The target was a DnaK suppressor-like protein from Desulfuromonas, possibly a single domain of it. Its binding site was a mostly helical surface, with exposed hydrophobic side chains among arginines and loops at the edges.

Target sequence: MNKSQRQRIKRRIEAQLTCFERQARQGQLSRGDLLRSFRLRSALARVDSESFGRCLRCEQPLNFDLLQNHPERMICGECLNRS

Starting 68-residue minibinder: FRFSARKLSPRIRRILENFVDYFRLLVELNPSQRRLIRFYARQALRELARELGFDEEEFSELFRRLIQ

The predicted pose of the binder on its target:
């Protein structure tokens, strides 16, 4: 995954977290959004690494479209099924 | 496999620190929801530990100690 792709994912994460922060200020952040916000925070901490977007088990690239929607994903479907 | 805070890689330490910072932000915004926020922070952390192959309870407990 190249720097441009990681930056696009990073911007998407930041936008969603900004939205969640606004909801929290209004006392309206749902329980499901709480869990997702922590998942996104974890992804944000990793997105600038060149290793971002590679499966931790087999090192195969994760799908870019998958990461746009689920940037917290670190294990590919095949490796996940094996564990 | 044993895992402790002093042996965390810099990348993993940064993730944990980001969780703590975000937890504190959310609690500052909604102090009455501290327990709920903590519960979901720990849940997300357990998911992360599972994927990374770390002890879920050890990692979650480290987080809990850091936010006390």
């Amino acid at each position: 995954m190249n720097k441009s792709q990681r930056q696009r994912i990073k911007r998407r994460i930041e936008a969603q977290l900004t939205c969640f922060e606004r909801q929290a200020r209004q006392g309206q952040l749902s329980r499901g959004d709480l869990l997702r916000s922590f998942r996104l925070r974890s992804a944000l901490a990793r997105v600038d690494s060149e290793s971002f977007g590679r499966c931790l088990r087999c090192e195969q690239p994760l799908n870019f479209d998958l990461l746009q929607n689920h940037p917290e994903r670190m294990i590919c479907g095949e490796c996940l099924n094996r564990s | 496999f044993r895992f402790s805070a002093r042996k965390l890689s810099p990348r993993i330490r940064r993730i944990l620190e980001n969780f703590v910072d975000y937890f504190r932000l959310l609690v500052e915004l909604n102090p009455s929801q501290r327990r709920l926020i903590r519960f979901y922070a720990r849940q997300a952390l357990r998911e992360l530990a599972r994927e990374l192959g770390f002890d879920e309870e050890e990692f979650s407990e480290l987080f809990r100690r850091l936010i006390q």

Two binder helices surrounded target F38 with F19, Y22, F23, L26, I37 and A41. The second also reached target R31, R39 and M74. All structures and binding effects described here were computed rather than measured.

## Step 1

Incorporating R to M at position 50 and E to N at position 51, in the second helix, was predicted to boost affinity. The M50 backbone hydrogen-bonded to target R57, which R50 had only grazed, while N51 still lay against target M74 and I75. Removing a positive charge near an arginine may have helped. Both mutations entered the baseline.

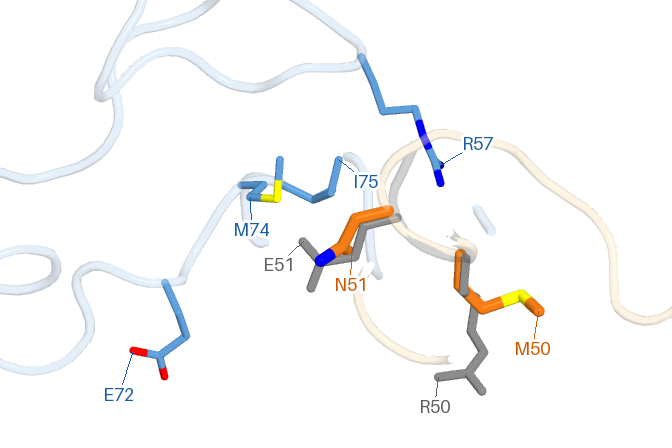
Mutations to M50 and N51 near target R57, M74 and I75, with old side chains gray, new ones orange and target residues blue. Here and below, any dashes link polar atoms that lie close in one sampled model; the discussion ignores those that don't recur across predictions.

## Step 2

Changing N to A at position 18 and Y to E at position 40 rendered the binder more potent in prediction. In the first helix, A18 gave up hydrogen bonds to target R41. In the second, E40 kept tyrosine's contacts with target R31 and L34 and added a salt bridge to R31, a plausible but unisolated benefit. Both were carried forward.

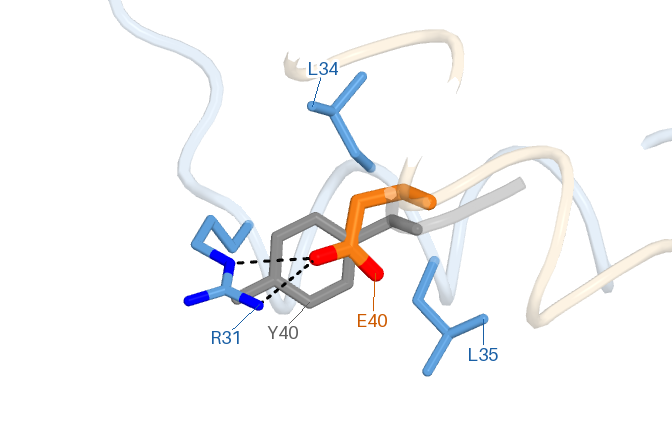
Y to E at position 40, beside target R31, L34 and L35.

## Step 3

Against the baseline, A to I at position 44 with M to D at position 50 ranked far lower for predicted binding. A44 had touched target F38; isoleucine also reached L35 and R39. The D50 backbone bonded to target R57. Despite these added contacts, isoleucine may have crowded the interface.

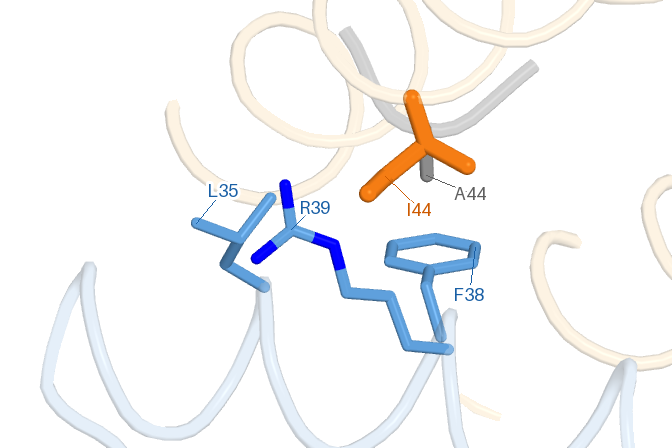
A to I at position 44, beside target L35, F38 and R39.

## Step 4

With N to T at position 30 and A to Y at position 41, the design was expected to bind far more weakly. N30, in the binder's loop, had hydrogen-bonded to the target A24 backbone, and A41 had rested on target F38. No reliable pose emerged, so crowding by tyrosine remained a conjecture.

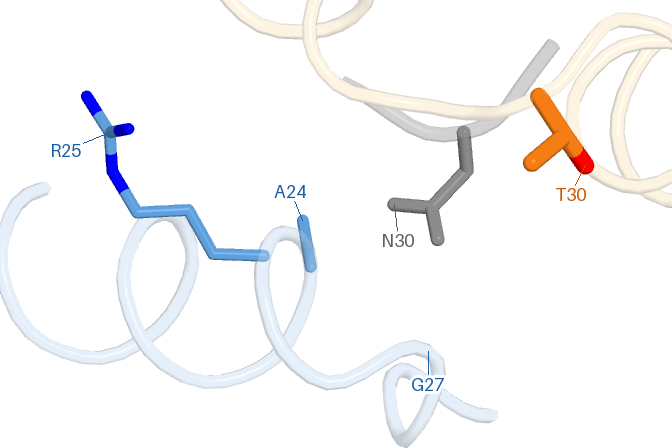
N to T at position 30, overlaid on the baseline pose near target A24, R25 and G27.

## Step 5

For A to N at position 41 and N to Y at position 51, the computed change in binding was a large decrease. N41 still met target F38, while position 51 shifted from target M74 to I75. Burying a polar amide against the F38 ring may have been costly.

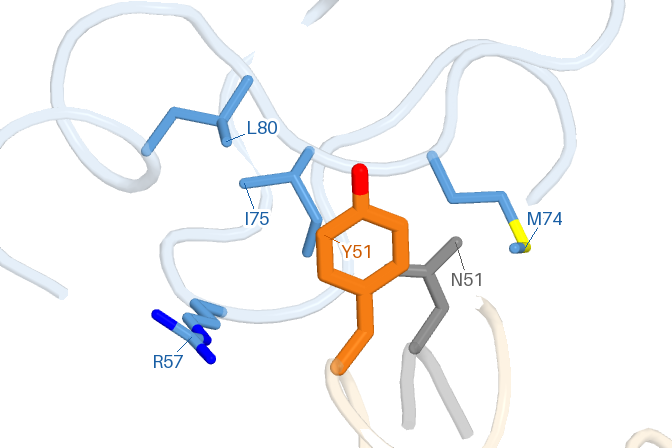
N to Y at position 51, near target R57, M74 and I75.

## Step 6

Introducing A to Q at position 18 and I to V at position 37 reduced predicted affinity. Q18 recovered a hydrogen bond to target R41, but binder N30 lost its bond to target A24. The shorter V37 still touched target L34 and F38, perhaps less snugly.

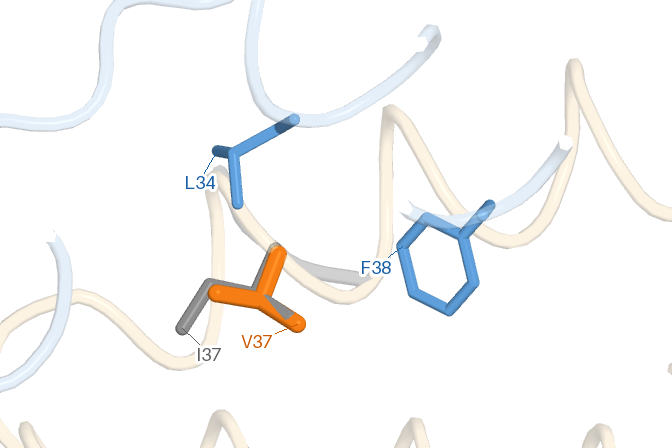
I to V at position 37, beside target L34 and F38.

## Step 7

Mutating F to Y at position 39 and E to F at position 40 left predicted potency about unchanged. Position 39 lost its faint contact with target R31. F40 lay against target R31 and L34 without the salt bridge, suggesting that this charge pair was dispensable. The baseline was retained.

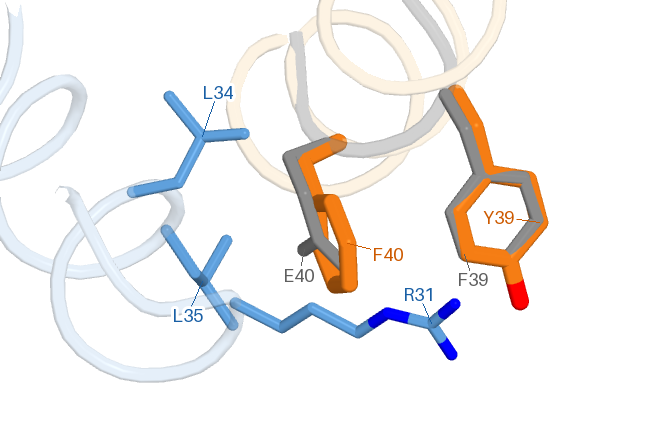
Mutations to Y39 and F40, near target R31, L34 and L35.

## Step 8

The variant with Y to H at position 22 and F to I at position 39 ranked about level with the baseline for modelled binding, and was not adopted. Histidine, another polar ring, preserved the hydrogen bond to target S37 and packing against S37, F38 and R41. Position 39 still only brushed target R31.

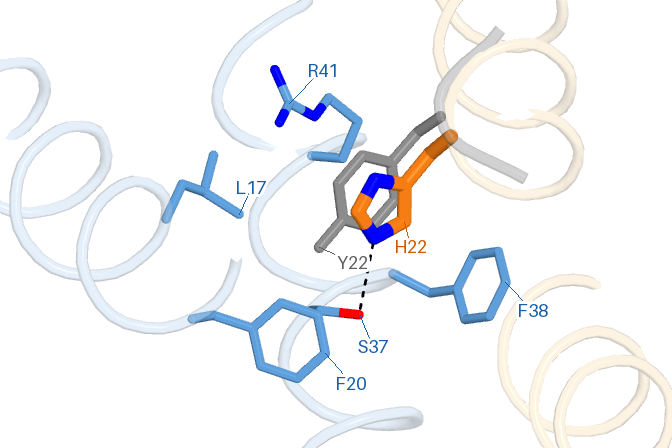
Y to H at position 22, beside target S37, F38 and R41.

## Step 9

With F to M at position 23 and A to R at position 41, much weaker binding was expected. Both original residues had contacted target F38, and the variant could not be placed confidently. A long, charged side chain probably fitted poorly in alanine's space, although losing the F23 ring could also have mattered.

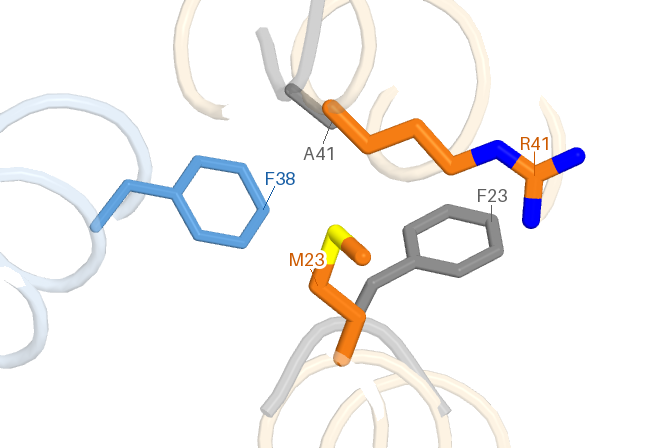
Mutations to M23 and R41 in the binder, with target F38.

## Step 10

For L to A at position 29 and L to I at position 52, the prediction was a decrease in binding. Binder A29 kept contact with target R25 and added A24, but I52 no longer held steadily against target M74. Losing that hydrophobic contact was one possible cause.

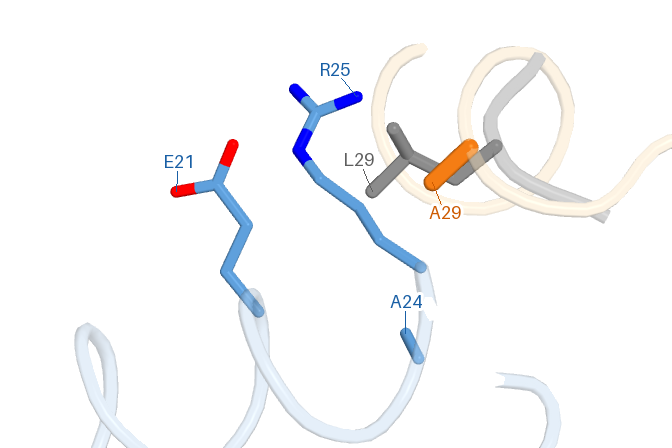
L to A at position 29, near target E21, A24 and R25.

## Step 11

Incorporating E to I at position 40 and A to K at position 41 lowered computed affinity. I40 traded target R31, salt bridge included, for L35 and F38, while K41 stayed against F38. As step 7 had tolerated losing the bridge, lysine seemed the likelier cause.

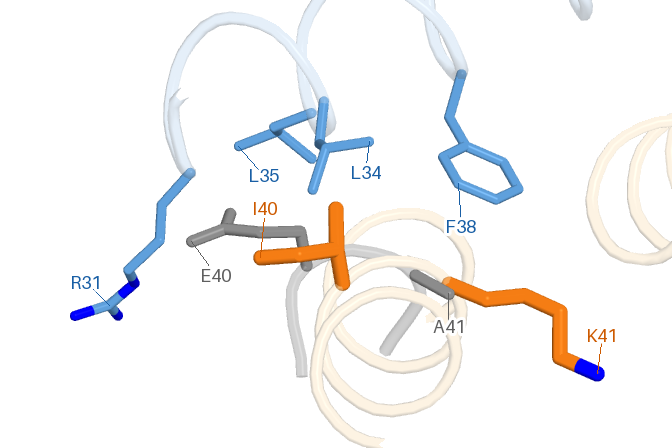
Mutations to I40 and K41, near target R31, L34, L35 and F38.

## Step 12

Changing Y to K at position 22 and A to E at position 44 made the binder far less potent in prediction. No dependable pose was available to explain why. Both original residues had bordered target F38, whose nonpolar ring would presumably compensate poorly for burying charges.

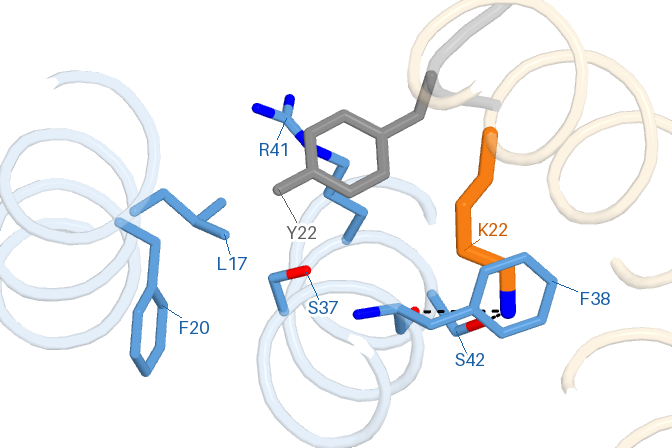
Y to K at position 22, with target S37, F38 and R41.

## Step 13

Compared with the baseline, N to Y at position 30 with E to T at position 47 ranked much lower for predicted binding. Y30 kept the hydrogen bond to the target A24 backbone, added one to R25 and touched target L29. T47 lost the salt bridge to target R39. These contacts alone did not explain so large a drop.

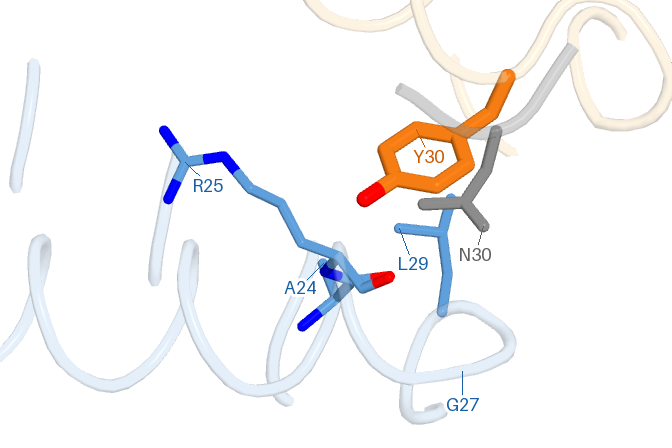
N to Y at position 30, near target A24, R25 and L29.

## Step 14

With F to Y at position 39 and E to Y at position 47, the design was expected to bind about as tightly, and the baseline stood. Y39 settled against target R31. Y47 replaced the salt bridge with packing on target R39 and E72, suggesting that a large ring could compensate where threonine might not.

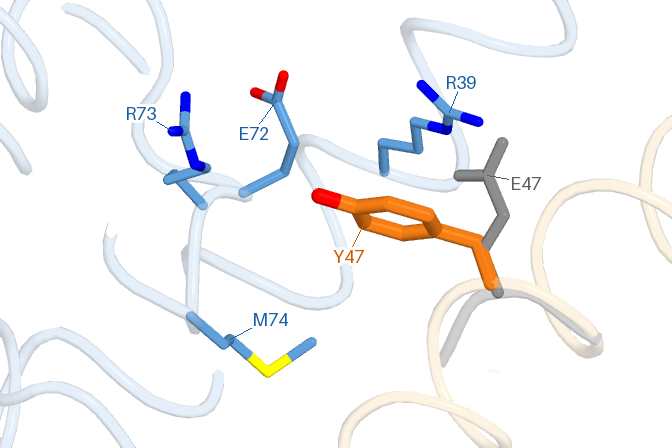
E to Y at position 47, near target R39 and E72.

## Step 15

For F to L at position 19 and I to Y at position 37, modelled binding decreased. L19 kept contact with target F38 and added S42, whereas Y37 retained target L34 but lost F38. Together with step 6, this suggested that isoleucine's shape suited position 37.

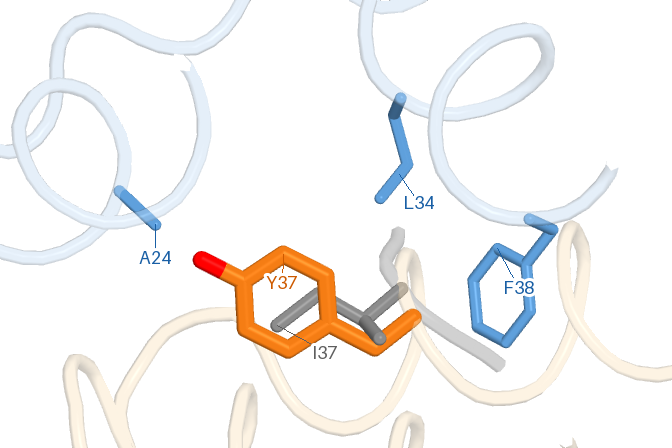
I to Y at position 37, near target A24, L34 and F38.

## Step 16

Introducing F to Y at both positions 19 and 39 did not appreciably alter predicted affinity. The ring at 19 stayed on target F38, and Y39 made no lasting contact. The added hydroxyls apparently offered little, and neither was kept.

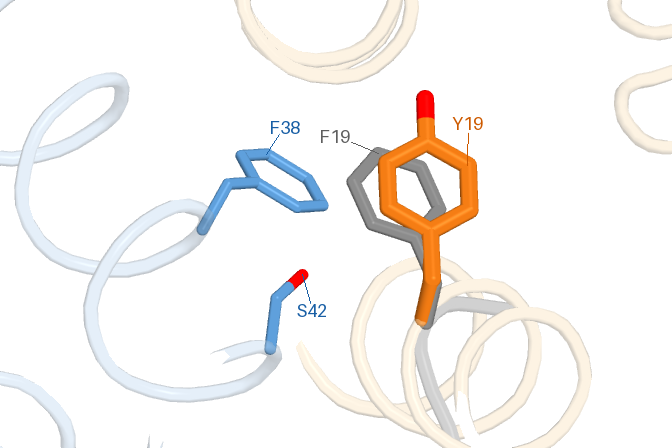
F to Y at position 19, beside target F38 and S42.

## Step 17

Mutating R to E at position 11 and L to V at position 36 rendered the binder more potent in prediction. R11, in the first helix, had only skimmed target R46, S49 and S51; E11 hydrogen-bonded to both serines, and its negative charge may have suited nearby R46. V36 kept target R31 but lost L34, while the binder backbone at 50 and 51 gained bonds to target R57. Both mutations were kept.

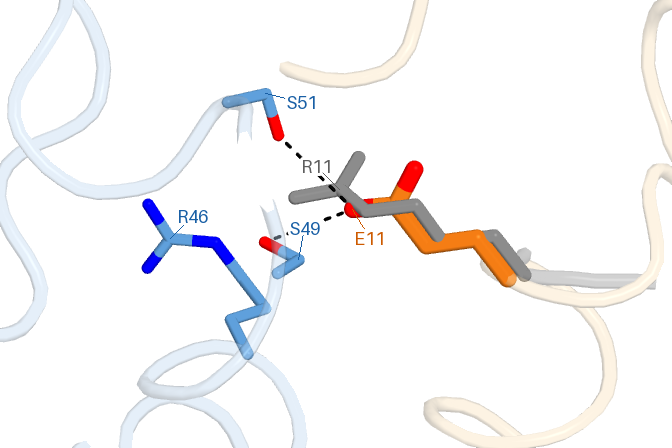
R to E at position 11, near target R46, S49 and S51.

## What the target favored

The best design carried E11, A18, V36, E40, M50 and N51, from steps 1, 2 and 17. It ranked far above the start for predicted binding, with a confidently modelled interface.

Final sequence: FRFSARKLSPEIRRILEAFVDYFRLLVELNPSQRRVIRFEARQALRELAMNLGFDEEEFSELFRRLIQ

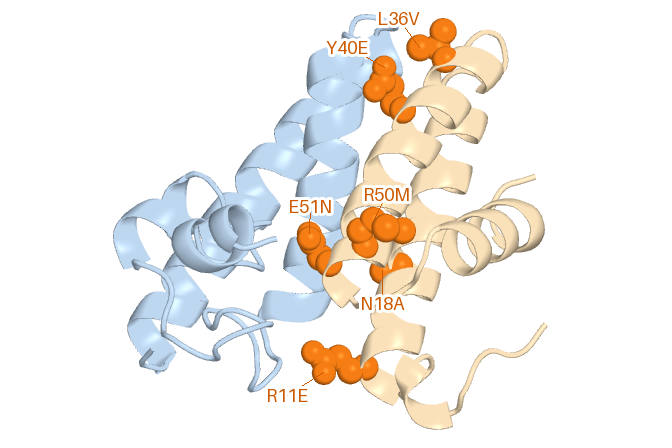
The final complex, with the target pale blue, the binder pale orange and side chains changed from the start as orange spheres.

Because mutations came in pairs, individual preferences remained inferences. The predictions favored a hydrophobic enclosure for target F38, built from binder F19, F23, L26 and I37, a hydrogen-bonding ring at 22, and small alanines at 41 and 44. Around it, they favored E11 facing the target serines, N30 bonding to the target backbone, and L48, M50 and N51 along the target's M74 and R57 patch. Glutamates at 40 and 47 paired with target arginines, though aromatic replacements were tolerated, and position 39 was permissive.

The clearest changes to avoid were larger side chains at 41 or 44, since every such variant lost predicted affinity. Replacing N30 or I37 also consistently accompanied predicted losses.